Interviewer: The target is UPF0251 protein SAMN05660652_02251, or possibly one domain of it: MVRPLKCRQISCNPASRYFKPAGIPLRELDEVVLKLDEIEAMRLTDLEGLYQIDAAQQMGISRQTIGNILKSAHAKIADALLNGKALRINSEEQTY

The starting design is a nanobody: QVQLQESGGGLVQAGSSLRLACAATGSFDFILIMGWYRQAPGKQRGMVAIITAGGHTNYADSVKGRFTISRDNAKNTVYLQMNSLKPEDTATYYCHARILSIRGGRLVFSDYWGQGTQVTVSS

Backbone model:
């Protein structure tokens, strides 16, 4: 375990929370953190092919909000891929 | 497998408040979206309030300013604070969760519903 586990939930699976360059230990990589809203927005639009307005409806957010989320997500993916960083899936343990 | 357990419904007088709670339990990694929907007899189930993992909220117009959705991500629980209740708010309230589970490196997205809790508002 190169990095401390963030999740203490019953279903925590830390090995599945990273995508990284092969052959480099996680402790030697910078990280890019993907938020859960970013993952869901990318799933609905980039993977499932929904228009942003339809994906926003499924998420219960505005089209402008999903546009901002996608812009952030795409920048993070590009940064991780082009700069050889680890992508980490992160959940916030916050109350809203 | 995920279960949603609702609580907090009941019979109250118009103008009163209620707080609904819904806890998600079972085998999952993350909760993406939680929300409350309601259905009155003879009507379609409609969105009441939704909250994303990042705290973005959306409300039906009929409840804006009176209802507040919140979530405690550490407890996997969503709440609906219902103030200034009206007879028109009478319905069965259903909790909804969109769940992310990671299985063998694959992200699996699923939707779950609670059994419903009755809210009745008398005039």

Numbering each chain sequentially, how does it sit?

Designer: Every structure and binding outcome here is computed rather than measured. The binder's F30 and L32 in CDR1 rest against the target's helical L36. In CDR2, T52 and the backbones of A53 and G54 hydrogen-bond to target D37. In CDR3, R98 forms a salt bridge with target E40, while I102 and F109 meet target R17 and I39 respectively.

Interviewer: Binder G54 bonds to target D37, and F109 lies against target I39 and R43. Is predicted binding better after G54A and F109I?

Designer: No, it's far worse. No reliable placement emerges. Alanine may crowd a tight backbone contact, and isoleucine lacks the ring's flat face, but either could be responsible.

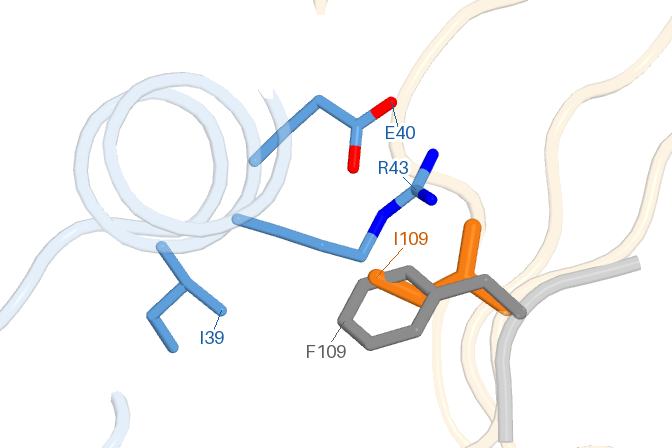
F109I beside target I39, E40 and R43, with the old side chain gray, the new one orange and the target blue. Each close-up shows one of several predicted models, with close polar atoms joined by dashes; the discussion ignores those that don't recur across predictions.

Interviewer: Take G54H with G55Y, where the neighboring G55 only grazes target Y96. Summarise the predicted consequence.

Designer: Greatly reduced binding, with no dependable pose. Glycines allow unusual backbone angles, so replacing both may distort CDR2.

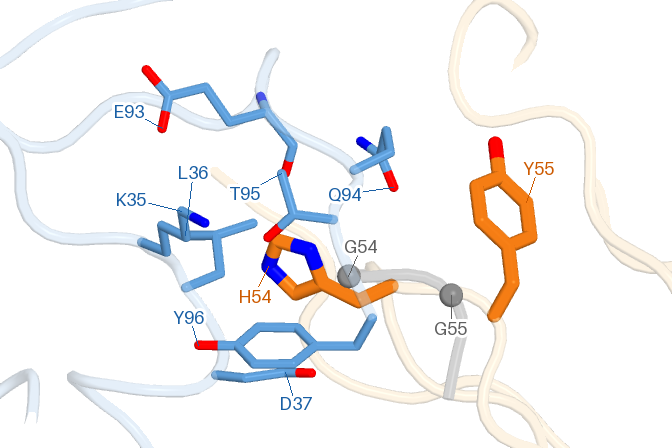
G54H and G55Y near target D37 and Y96.

Interviewer: Binder R98 pairs with target E40, close to the like-charged R43 that F109 touches. Which way does predicted binding move with R98K and F109L?

Designer: Sharply downward, and the fit becomes uncertain. Lysine keeps the charge but loses arginine's broad hydrogen-bonding group, while leucine gives up the ring. Both losses could matter.

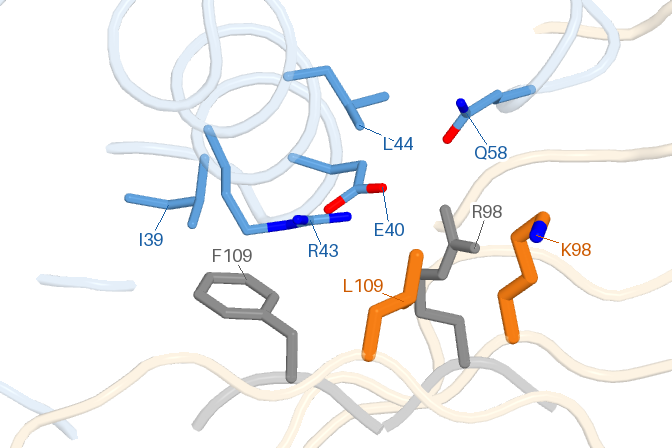
F109L and R98K near target I39, E40 and R43.

Interviewer: Binder L32 meets target L36 and E40, and N58 in CDR2 meets target G60. Do L32F and N58L gain or lose predicted affinity?

Designer: They lose a great deal. Without a credible complex, I can only suggest that phenylalanine is too bulky there or that asparagine's polarity is missed.

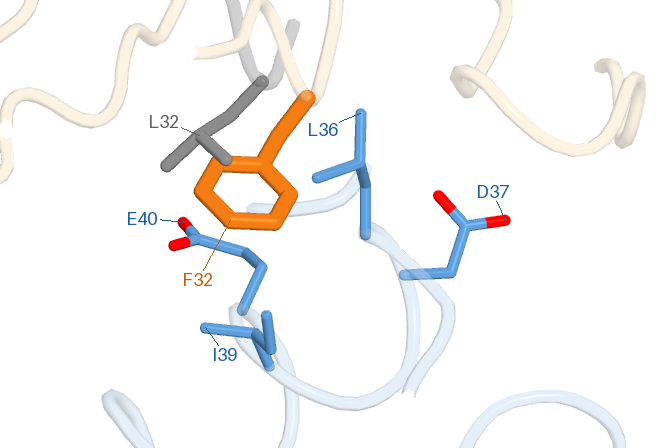
L32F beside target L36, D37, I39 and E40.

Interviewer: Consider S27A, G54N, T57I and N58R. Binder S27 has no steady partner, G54 bonds to target D37, T57 skims target G60 and N58 touches it. Is binding expected to improve?

Designer: No, it's much worse, with no settled position. Three mutations in and around CDR2 may reshape it, though I can't single one out.

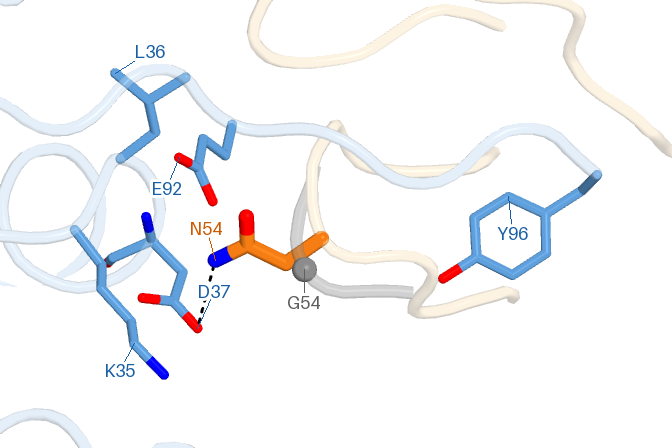
G54N near target L36, D37 and Y96.

Interviewer: What is the computed consequence of G26T, I51Q, G54V and L100H? Besides G54's bond to target D37, I51 brushes target Y96, L100 brushes target L36, and G26 has no lasting contact.

Designer: Severely weakened binding, and no trustworthy pose. Losing two glycines and making two hydrophobic positions polar could disturb the loops themselves.

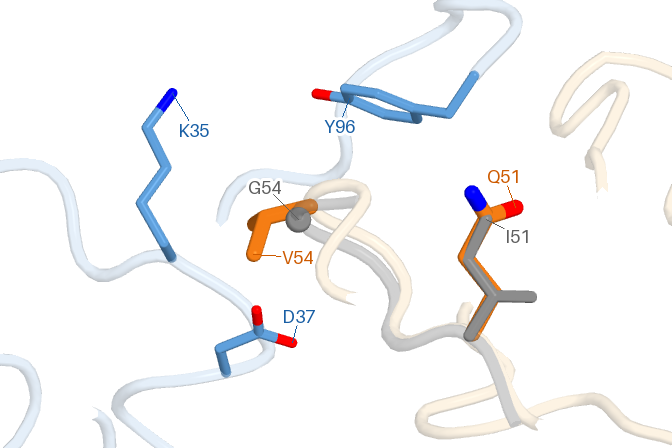
G54V and I51Q, overlaid on the earlier pose, near target K35, D37 and Y96.

Interviewer: Binder I50 touches target G60, and G54 has its backbone bond to target D37. Where does predicted binding go with I50F and G54W?

Designer: Upward, making this the current lead. The pose shifts. W54 spreads across target L36, D37, E40 and M59 and hydrogen-bonds to M59's backbone, while F50 reaches both M59 and G60. Binder R98 gains a hydrogen bond to target Q58, and L107 meets target I89.

The binder gives up I33's contact with target M59, T52's bond to D37 and A53's contact with L36. Tryptophan may be broad enough to support a new arrangement where smaller replacements only upset the old one, but F50 could share the credit.

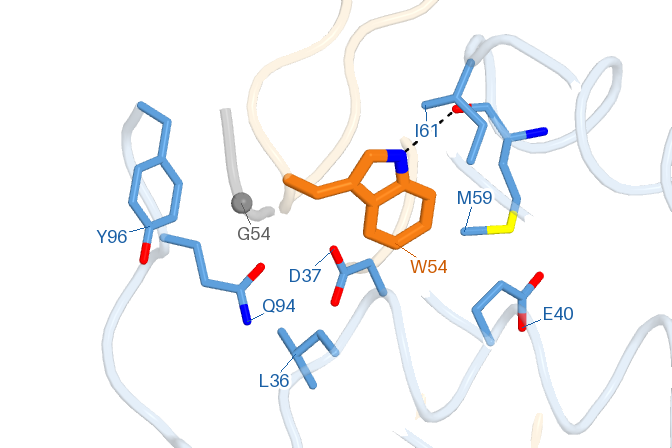
G54W among target L36, D37, E40 and M59.

Interviewer: In that lead, L32 touches target L36, and F109 covers target I39 and R43. Tell me whether L32V with F109I gains or loses modelled affinity.

Designer: It loses heavily, with no convincing placement. Both replacements are smaller and branch near the backbone, so they may leave gaps against the helix.

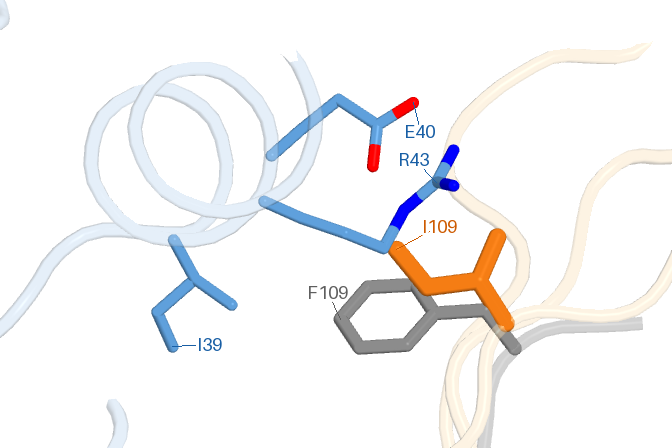
F109I, overlaid on the earlier pose, beside target I39, E40 and R43.

Interviewer: Now H56N, S101D, L107F and F109W. Binder H56 meets target I61, S101 has no regular partner, L107 meets target I89, and F109 meets target I39 and R43. Is predicted binding better?

Designer: Better, yes, and all four carry forward into the current lead. F107 spans target F19, I39 and I89. W109 keeps the old contacts and adds a hydrogen bond to target E40, which phenylalanine's ring cannot donate. N56 still meets target I61, D101 remains unengaged, and binder I102 now reaches target I89. The larger aromatics plausibly fill this surface better, though neither is tested alone.

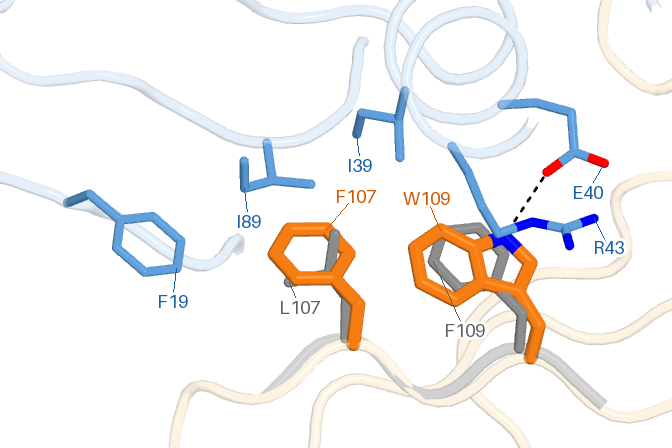
F109W and L107F against target F19, I39, E40, R43 and I89.

Interviewer: In CDR3, I102 touches target R17 and I89, and G105 grazes target F19. Summarise the prediction for I102L with G105L.

Designer: Reduced binding. L102 keeps both partners, and L105 finds no steady one. The contacts explain little, though the loop may need glycine's flexibility.

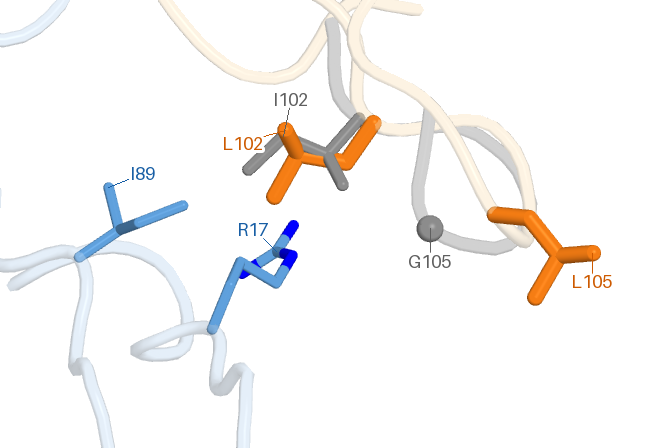
I102L and G105L with target R17 and I89.

Interviewer: Binder F30 rests on target L36 and N90, while I33 just brushes target Q58. Which direction does computed binding take with F30V and I33V?

Designer: Downward. V30 keeps target L36 but trades N90 for S91, and V33 has no stable contact. Shrinking both side chains probably buries less surface.

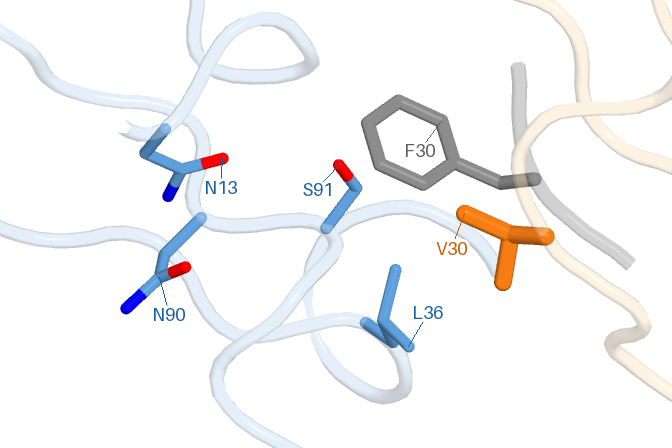
F30V near target L36, N90 and S91.

Interviewer: Do F30Y, L32Y, I102K and G105A gain or lose predicted affinity? On the target, binder F30 touches L36 and N90, L32 touches L36 and E40, I102 touches R17 and I89, and G105 skims F19.

Designer: They lose a lot, and the pose is unresolved. The tyrosines may crowd the helix, and lysine could be repelled by target R17.

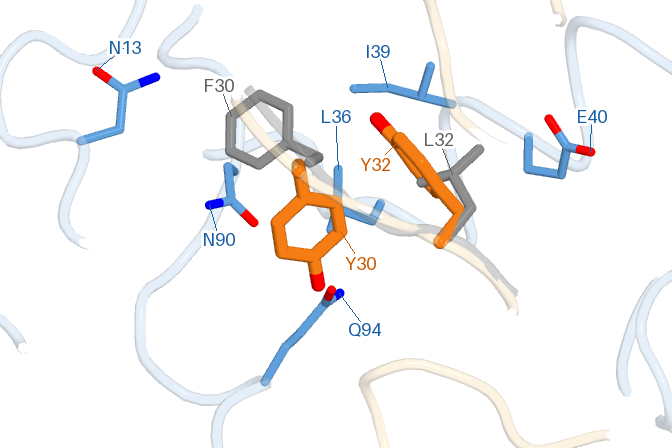
F30Y and L32Y, overlaid on the earlier pose, near target L36, E40 and N90.

Interviewer: Binder I33 lightly touches target Q58, and W54 spans target L36, D37, E40 and M59. Is predicted binding better after I33N and W54R?

Designer: No, far worse, with no reliable arrangement. Arginine might seem suited to those acidic residues, but probably cannot replace the ring's packing. Making position 33 polar may also hurt.

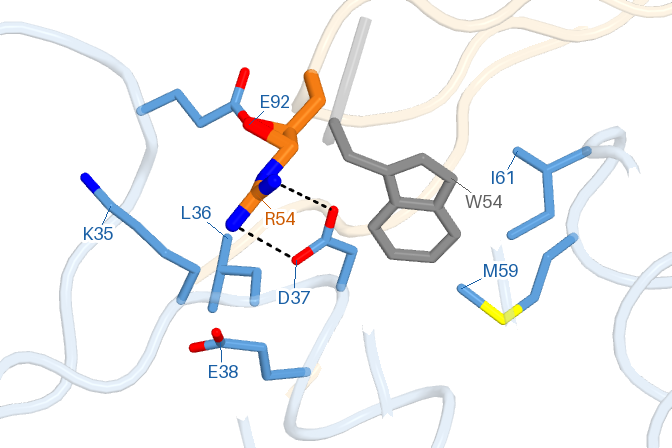
W54R near target L36, D37, E38 and M59.

Interviewer: Summarise the expected effect of N56G, R98E, G105N and F107E. On the target, binder N56 meets I61, R98 bonds to E40 and Q58, G105 grazes F19, and F107 covers F19, I39 and I89.

Designer: Drastically reduced binding, without a credible pose. E98 would face the like-charged target E40, and E107 would put charge on a hydrophobic patch. Both are plausible causes.

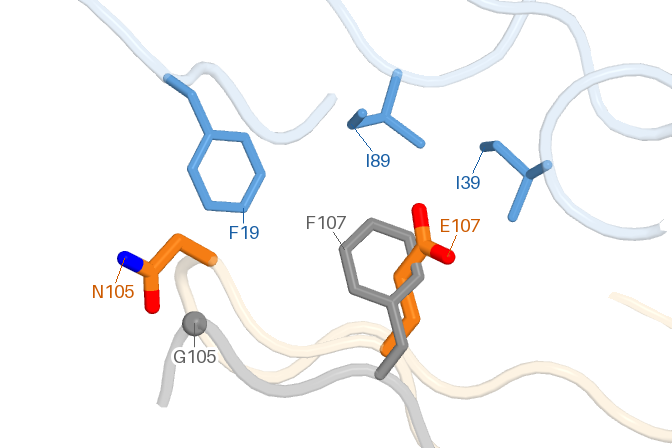
F107E and G105N, overlaid on the earlier pose, near target F19, I39 and I89.

Interviewer: Binder D29 has no steady contact, and F30 meets target L36 and N90. Which way do D29E and F30H move predicted binding?

Designer: Downward. E29 stays unengaged, and H30 retains only target L36. Binder R98 also loses target Q58, I102 loses target I89, and F107 loses target F19. A smaller, more polar ring may loosen the wider fit.

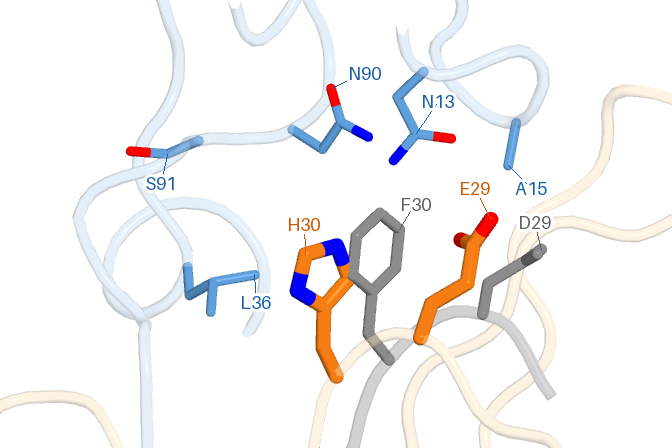
F30H and D29E near target L36, N90 and S91.

Interviewer: Take I33T, W54G, F107L and W109F. On the target, binder I33 brushes Q58, W54 spans L36, D37, E40 and M59, F107 covers F19, I39 and I89, and W109 meets I39, R43 and E40. Does modelled affinity rise or fall?

Designer: It falls steeply, leaving no dependable complex. Three mutations restore starting residues, likely removing packing and hydrogen bonds that support the shifted pose. T33 may contribute too.

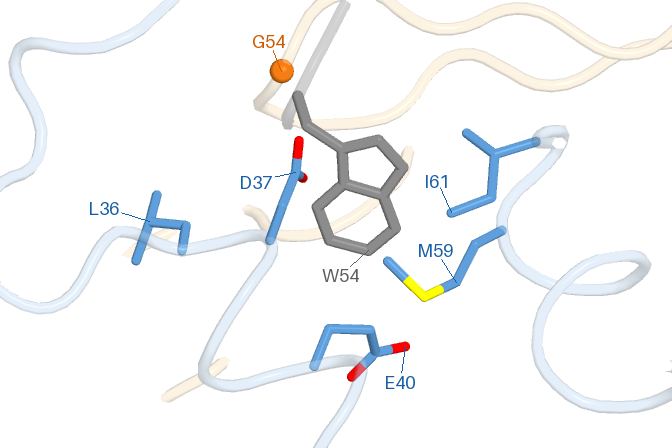
W54G beside target L36, D37, E40 and M59.

Interviewer: Which design is best overall?

Designer: The one carrying I50F, G54W, H56N, S101D, L107F and F109W. It is predicted to bind far better than the start, with moderate confidence in its interface: QVQLQESGGGLVQAGSSLRLACAATGSFDFILIMGWYRQAPGKQRGMVAFITAWGNTNYADSVKGRFTISRDNAKNTVYLQMNSLKPEDTATYYCHARILDIRGGRFVWSDYWGQGTQVTVSS

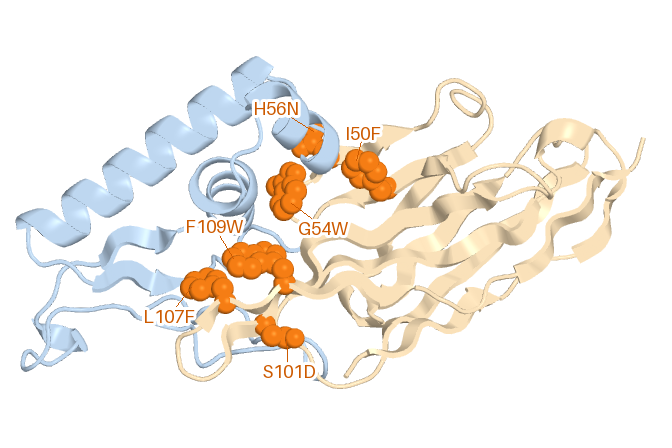
The whole final complex, with the target pale blue, the binder pale orange and side chains that differ from the start as orange spheres.

Interviewer: What does this target want from a binder?

Designer: The predictions favor broad aromatic coverage supported by polar bonds. In CDR2, that means W54 across target L36, D37, E40 and M59, with F50 against target M59 and G60. In CDR3, they favor F107 on the hydrophobic patch of target F19, I39 and I89, with I102 alongside, and both R98 and W109 bonding to target E40. In CDR1, F30 and L32 supply nonpolar contact with target L36.

They disfavor shrinking those aromatics, resizing L32, replacing R98 or G105, and putting charge at binder positions 54, 102 or 107. Every mutation comes with others, so these preferences are inferred from combinations.